Student: The target is a rubrerythrin diiron-binding domain-containing protein from Chloroflexota: MTKRDLSLLDAIRIGMEAEKKAAAFYADAAQQTGNPLGRRLLEQLAEFERHHYRELAALERSLREQGTFIEYTGRTLEMPAPSEVEDVEESNKMSLMGIITKAIETERKAEKRYTDLVEQTTDPAGQSMFERLADEEHTHYLILSKAYWSLNNQGVWNWSV

The starting design is a 63-residue minibinder: RRYKDRFYRRQYEFFFERFKEFFEEFAEKLRSSGKDSSNPSAKKLLKNFLDFMAFFARILAKE

Co-folded model of the target and the binder:
């Protein structure tokens, strides 16, 4: 096993821990969110990050045991329809804005991590997987940033893309 | 380097879309109120935009 292979495995394991922490963060944030629309989004994000953890764990195992990358076909975030509860204000807005800020920072860091992994990977399947993961984290960043804008300006959850 | 440039580029693309939306909405509010910059609706939109700009700058600075 080369020095580059060990460095890549370490980077993947760091990503696994980050995804586990992100899933726990989103699950906890959902529990703190009174508005059902916002809570459902945060729950969907928690499950999405658990999915990322599972795929990275499968990759780590395949690389360690067989030296092979896996194919990652991606996952689509199931977003609640934002128009159904637009007039319901978030009762915990001030605390929640801080939570959303941390979420946005976390997603930006995750996107950068996968972007860096594409640079560290020469195998086409590996590059494709990390590029897809980076794209998915970018989508999360966009959704959360739009929610931030709507909560700040109007006090409601809205992430229309 | 290509992937890193793309990462930074699309961070800014979201920002520029919000700036375009703000500019269009702000101009419309001024037009409809006869260009009165003290218009409460226009002032609120400007404050919200400046808050967003400050927020986004903090996010980018945490690199």
């Amino acid at each position: 096993m080369t020095k580059r292979d060990l460095s890549l495995l370490d980077a993947i394991r760091i990503g696994m821990e980050a995804e586990k922490k992100a899933a726990a963060f989103y699950a906890d944030a959902a529990q703190q969110t009174g508005n059902p629309l916002g809570r459902r989004l945060l729950e969907q994000l928690a499950e999405f990050e658990r999915h990322h953890y599972r795929e990275l764990a499968a990759l780590e195992r395949s690389l360690r045991e067989q030296g092979t990358f896996i194919e990652y076909t991606g996952r689509t975030l199931e977003m609640p329809a934002p128009s159904e509860v637009e007039d319901v204000e978030e009762s915990n807005k001030m605390s929640l804005m801080g939570i959303i800020t941390k979420a946005i920072e976390t997603e930006r860091k995750a996107e950068k991590r996968y972007t860096d992994l594409v640079e560290q990977t020469t195998d086409p399947a590996g590059q494709s997987m990390f590029e897809r993961l980076a794209d998915e984290e970018h989508t999360h960043y966009l959704i959360l940033s739009k929610a931030y804008w709507s909560l700040n300006n109007q006090g409601v959850w809205n992430w229309s893309v | 380097r290509r992937y890193k440039d793309r990462f930074y580029r699309r961070q800014y693309e979201f920002f520029f879309e919000r700036f375009k939306e703000f500019f269009e909405e702000f101009a419309e509010k001024l037009r409809s109120s006869g260009k009165d910059s003290s218009n409460p609706s226009a002032k609120k939109l400007l404050k919200n935009f400046l808050d967003f700009m400050a927020f986004f700058a903090r996010i980018l600075a945490k690199e």

How does it sit?

Tutor: Its two helices lie against a helical face of the target. The first reaches acidic Glu111, Glu131 and Asp135 with arginines, while the second lays phenylalanines on Tyr141, Tyr148 and Trp149. Residues we mention above 100 are the target's, and the rest are the binder's. Every structure and outcome here is computed, with no experimental confirmation.

Student: Phe7 rests on Arg108, Glu111 and Lys112, Phe14 on Leu142, Ser145 and Lys146, and Phe55 on Thr101, Ile104 and Tyr148. What is the predicted effect of histidine in place of Phe7 and tyrosine in place of Phe14 and Phe55?

Tutor: Strongly negative. The mutant has no reliable placement on the target. Each ring becomes more polar, which may suit these packing sites poorly.

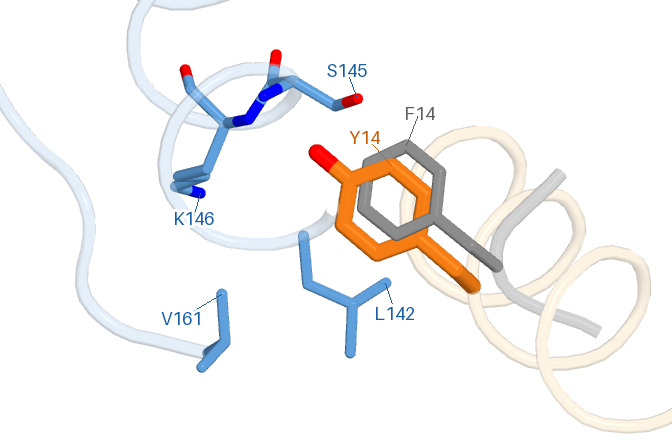
Tyrosine in place of Phe14 near Leu142, Ser145 and Lys146, with the old side chain gray, the new one orange and target residues blue. Only one of the repeated predictions is pictured each time, with dashes for its possible hydrogen bonds; a bond that most other predictions lack is treated as absent in the text.

Student: Arg10 pairs with Glu111 and Asp135 and leans on His138, Phe56 touches Tyr141, and Glu63 pairs with Arg108. What is the modelled outcome of valine in place of Arg10, tyrosine in place of Phe56 and arginine in place of Glu63?

Tutor: A reduction in binding, again with an uncertain pose. Removing a positive charge near acids and adding one near Arg108 could each hurt.

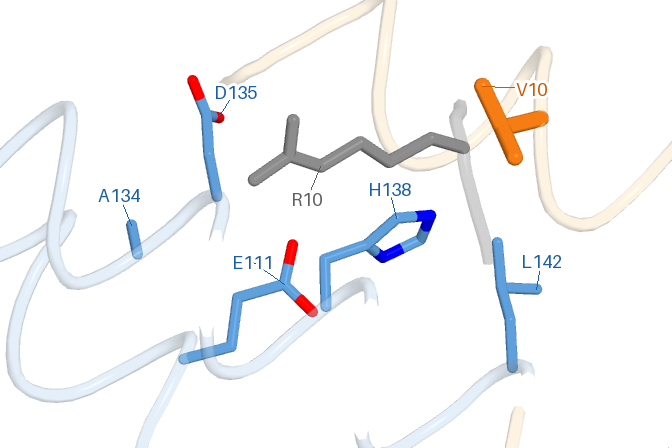
Valine in place of Arg10, near Glu111, Asp135 and His138.

Student: Tyr3 lies on Val118 and Glu131, and Arg18 grazes Lys146. With leucine in place of Tyr3 and methionine in place of Arg18, is attachment predicted to improve?

Tutor: Yes, and this becomes the parent. Leu3 sits on Thr115 and Val118. Met18 reaches Trp149, as do Leu45 and Asn48, and Glu17 pairs with Lys146. Methionine plausibly helps by covering the tryptophan and removing a positive charge beside a lysine, though neither edit appears alone.

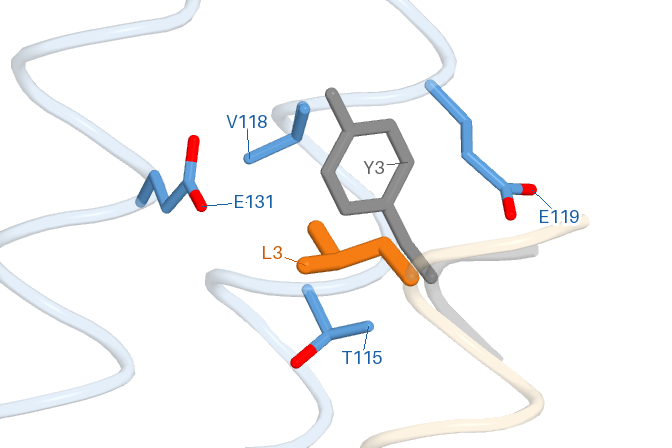
Leucine in place of Tyr3, near Thr115, Val118 and Glu131.

Student: Lys4 pairs with Asp116, touches Glu119 and sits near the like-charged Lys112. Ile59 rests on Glu105 and Arg108. Would arginine in place of Lys4 with valine in place of Ile59 be expected to bind less well than the parent?

Tutor: Yes, far less well. Arg4 pairs with Glu119 instead, Val59 has only a backbone hydrogen bond to Arg108, and Arg6 loses Glu131. Either edit could be responsible.

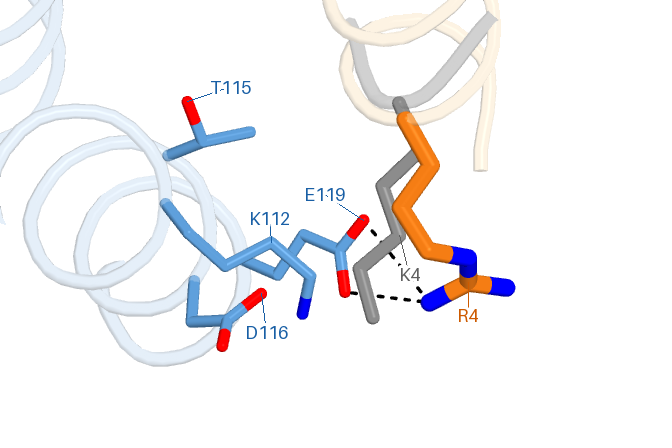
Arginine in place of Lys4, near Lys112, Asp116 and Glu119.

Student: Lys62 forms a salt bridge with Glu105. Can I combine serine in place of Lys62 with arginine in place of Lys4 without worrying about binding?

Tutor: No, predicted binding drops sharply. Arg4 pairs with Asp116 and Glu119 but remains near Lys112, and Ser62 makes no lasting contact. The lost charge pair may contribute.

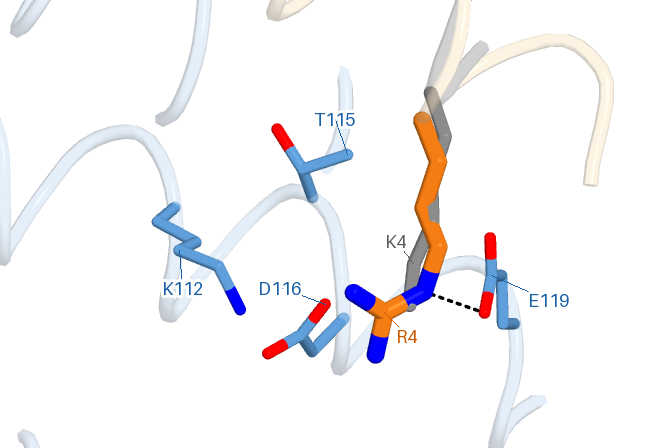
Arginine in place of Lys4, beside Lys112, Asp116 and Glu119.

Student: Glu63 lies against Arg108 and pairs with it. In the model, does arginine in place of both Glu63 and Lys4 tighten or loosen the complex?

Tutor: It loosens it. Arg4 keeps Asp116 and stays near Lys112, while Arg63 leaves the target, perhaps repelled by Arg108.

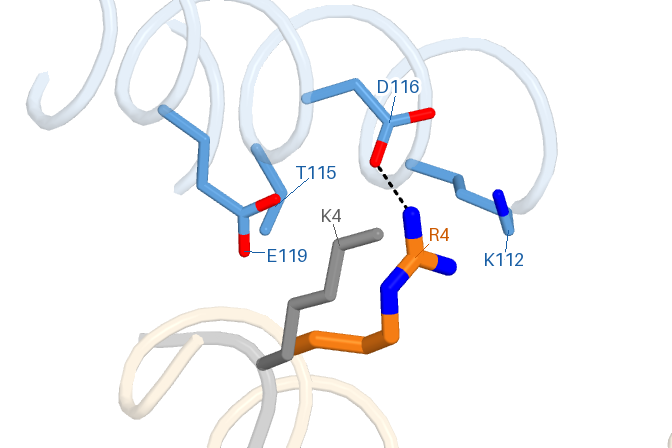
Arginine in place of Lys4, with Lys112, Thr115 and Asp116.

Student: Leu45 and Phe52 both touch Trp149, and Phe52 also meets Tyr148. What is the predicted effect of tyrosine in place of Leu45 and isoleucine in place of Phe52?

Tutor: Negative. Both keep their partners, and Ile52 adds Asn152, but Phe56 loses Tyr141, Asn48 loses Trp149 and Glu17 loses Lys146. The changed shapes may unsettle neighbouring packing.

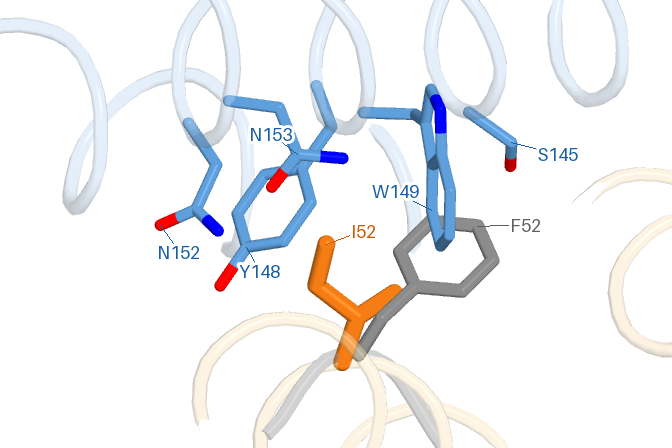
Isoleucine in place of Phe52, near Tyr148, Trp149 and Asn152.

Student: Arg10 still holds Glu111, Asp135 and His138, Glu21 brushes Val161, and Glu63 holds Arg108. What is the computed outcome of asparagine in place of Arg10, valine in place of Glu21 and aspartate in place of Glu63?

Tutor: A large reduction in binding. Val21 reaches Trp149 and Asp63 still pairs with Arg108, but Asn10 keeps only His138. Losing arginine's reach and charge is a likely cause.

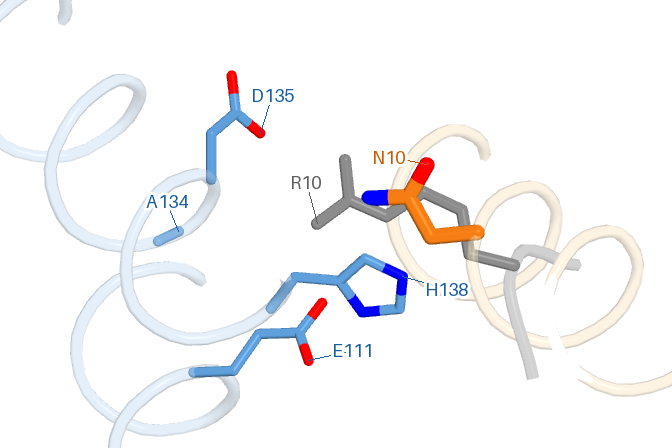
Asparagine in place of Arg10, near Glu111, Asp135 and His138.

Student: Pro40 has no regular target contact, while Lys4 and Ile59 sit as before. With glutamate in place of Pro40, arginine in place of Lys4 and valine in place of Ile59, is attachment predicted to improve?

Tutor: No, it is far weaker. Glu40 stays clear, Val59 only skims the surface, and Arg4 pairs with Asp116 and Glu119 near Lys112. Every mutant with Arg4 fares worse, which casts suspicion on it, though its contacts don't explain why.

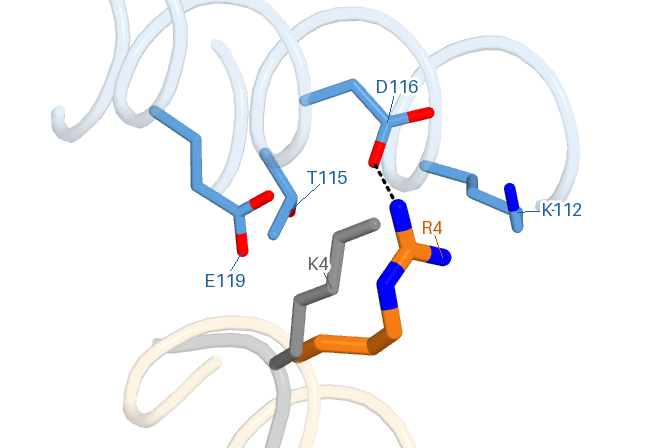
Arginine in place of Lys4, among Lys112, Asp116 and Glu119.

Student: Ile59 and Glu63 both lean on Arg108, and Ile59 also on Glu105. Would glutamate in place of Ile59 with arginine in place of Glu63 be expected to bind less well?

Tutor: Yes, much less well. Glu59 pairs with Arg108 but sits near Glu105, and Arg63 hardly meets Arg108. Like charges at both sites probably outweigh the new pair.

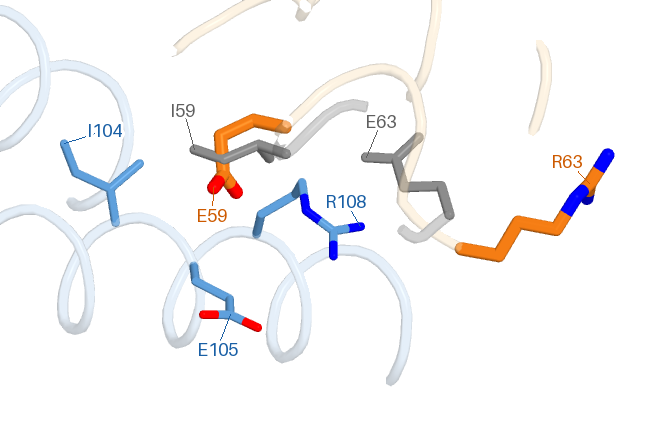
Glutamate in place of Ile59 and arginine in place of Glu63, near Glu105 and Arg108.

Student: Gln11 hydrogen-bonds to Arg108 and Tyr141, Leu60 grazes Arg108, and Glu63 pairs with it. Can I put isoleucine in place of Gln11, alanine in place of Leu60 and glutamine in place of Glu63 without losing binding?

Tutor: Yes, predicted binding improves, making this the parent. Ile11 lies against His138 and Tyr141, Ala60 makes a backbone hydrogen bond to Arg108, and Gln63 bonds to Glu111. Phe7 gains Ala134, Asp135 and His138. Nonpolar packing around the target's rings may repay the lost polar contacts, but no edit can take sole credit.

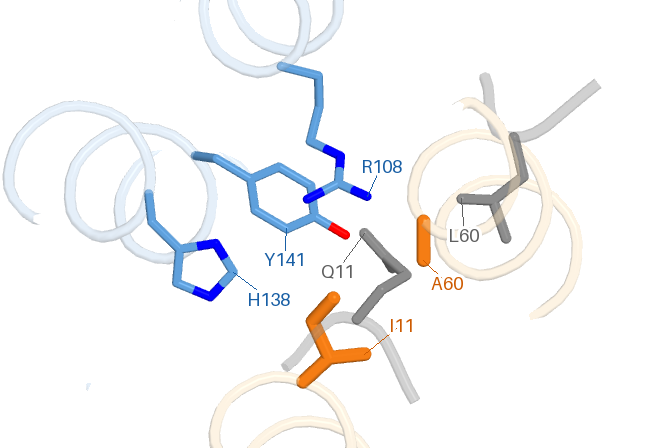
Isoleucine in place of Gln11 and alanine in place of Leu60, near Arg108, His138 and Tyr141.

Student: Now Leu3 touches Thr115 and Glu131, Arg6 pairs with Asp135, and Phe56 covers Tyr141, Leu142 and Ser145. Does tyrosine in place of Leu3 and Arg6, with leucine in place of Phe56, tighten or loosen the modelled complex?

Tutor: It loosens it. Tyr3 adds Val118, and Tyr6 merely rests on Asp135, which pairs with Arg10 instead. Leu56 keeps only Tyr141, and Ile11 and Ile59 lose that ring, so thinner packing there may be the cost.

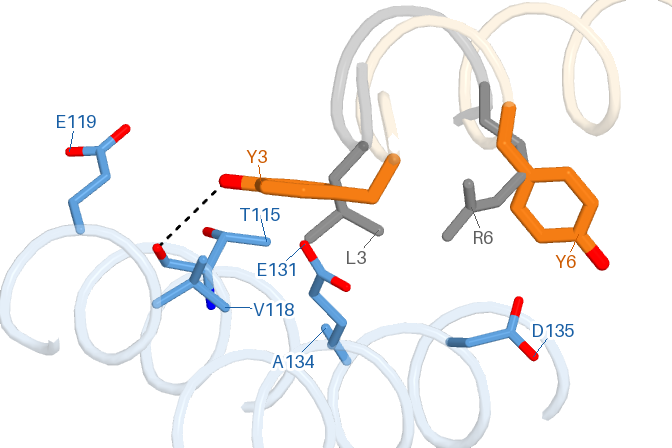
Tyrosine in place of Leu3 and Arg6, near Val118, Glu131 and Asp135.

Student: The parent's Arg10 lies on His138 and Leu142 and hydrogen-bonds to Thr139. Phe52 contacts Ser145, Tyr148 and Trp149. What is the predicted effect of methionine in place of Arg10 and tyrosine in place of Phe52?

Tutor: Strongly negative, with no dependable pose. Methionine lacks arginine's hydrogen-bonding tip, and tyrosine's hydroxyl may fit poorly among the aromatics.

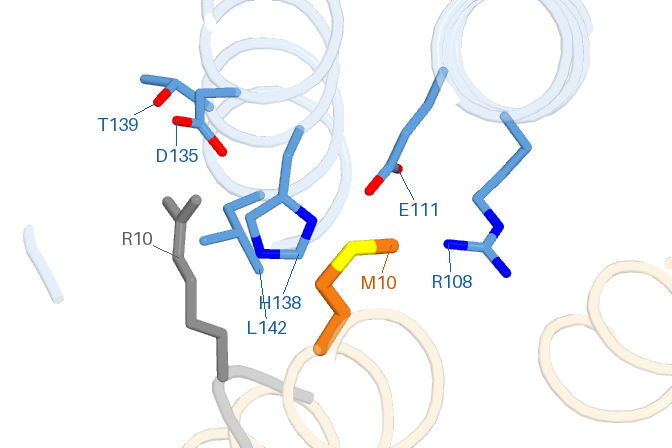
Methionine in place of Arg10, near His138, Thr139 and Leu142.

Student: From the same contacts, what is the computed outcome of glycine in place of Leu3, lysine in place of Arg10 and isoleucine in place of Phe56?

Tutor: A reduction in binding. Gly3 loses contact, Lys10 keeps only His138, and Ile56 touches Ser145 and makes a backbone bond to Tyr141 but misses Leu142. Phe7 loses Ala134 and Asp135. Charge alone may not replace Arg10, though the other edits also remove packing.

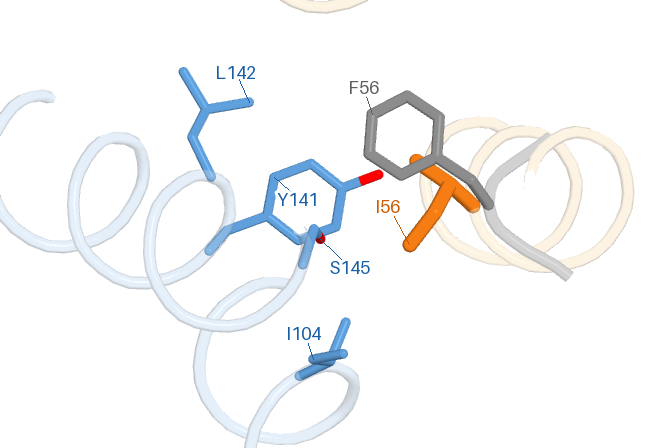
Isoleucine in place of Phe56, near Tyr141, Leu142 and Ser145.

Student: Phe7 now nestles among Glu111, Ala134, Asp135 and His138, and Phe55 remains on Thr101, Ile104 and Tyr148. With lysine in place of Phe7 and tyrosine in place of Phe55, is attachment predicted to improve?

Tutor: No, it is far weaker, and the placement is uncertain. Despite the nearby acids, position 7 may need a nonpolar ring. Tyr55 also accompanied the earlier edit there, so their effects cannot be separated.

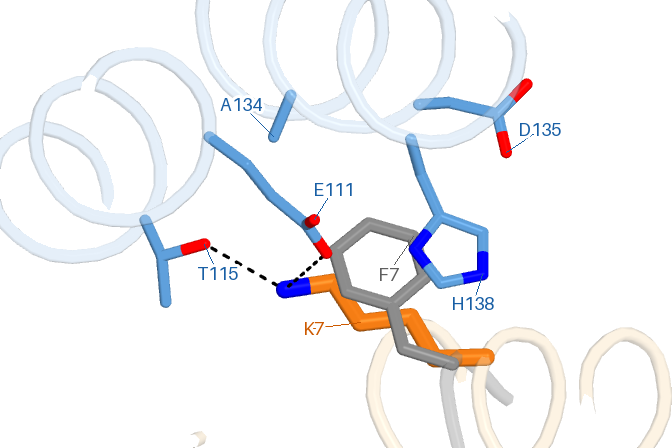
Lysine in place of Phe7, near Glu111, Asp135 and His138.

Student: Phe49 touches Trp149, Asp51 is away from the target, and Ile59 meets Ile104, Glu105, Arg108 and Tyr141. Would tryptophan in place of Phe49, glutamine in place of Asp51 and valine in place of Ile59 be expected to bind less well?

Tutor: No, it would bind better, and it becomes the parent. Trp49 stays on Trp149 and Phe22 joins it, Gln51 makes no steady contact, and Val59 keeps all but Glu105. Fuller aromatic cover of Trp149 may explain the gain. Valine's earlier losses came alongside Arg4 in another parent, so its own effect is unresolved.

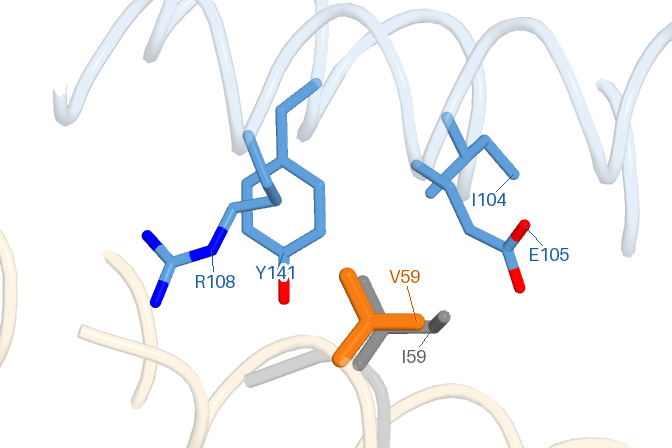
Valine in place of Ile59, near Ile104, Arg108 and Tyr141.

Student: Which design is best overall?

Tutor: That last mutant, predicted to bind far better than the start, with a confidently modelled interface: RRLKDRFYRRIYEFFFEMFKEFFEEFAEKLRSSGKDSSNPSAKKLLKNWLQFMAFFARVAAKQ

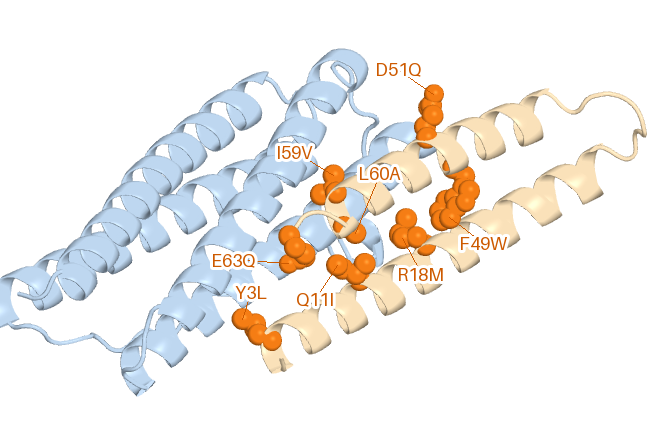
The final complex, with the target pale blue, the binder pale orange and side chains that differ from the start as orange spheres.

Student: What does this target want from a binder?

Tutor: The predictions favor nonpolar cover for its exposed rings: Phe7 and Ile11 at His138, Phe56 and Val59 at Tyr141, Phe52 and Phe55 at Tyr148, and Met18, Phe22, Leu45 and Trp49 around Trp149, with Phe14 on Leu142. They favor arginine at positions 6 and 10, reaching Asp135 and Thr139. They disfavor more polar replacements for the interface phenylalanines, smaller side chains at 52 and 56, glutamate at 59, and arginine at 4 or 63. Because the edits come in groups, each preference remains an inference.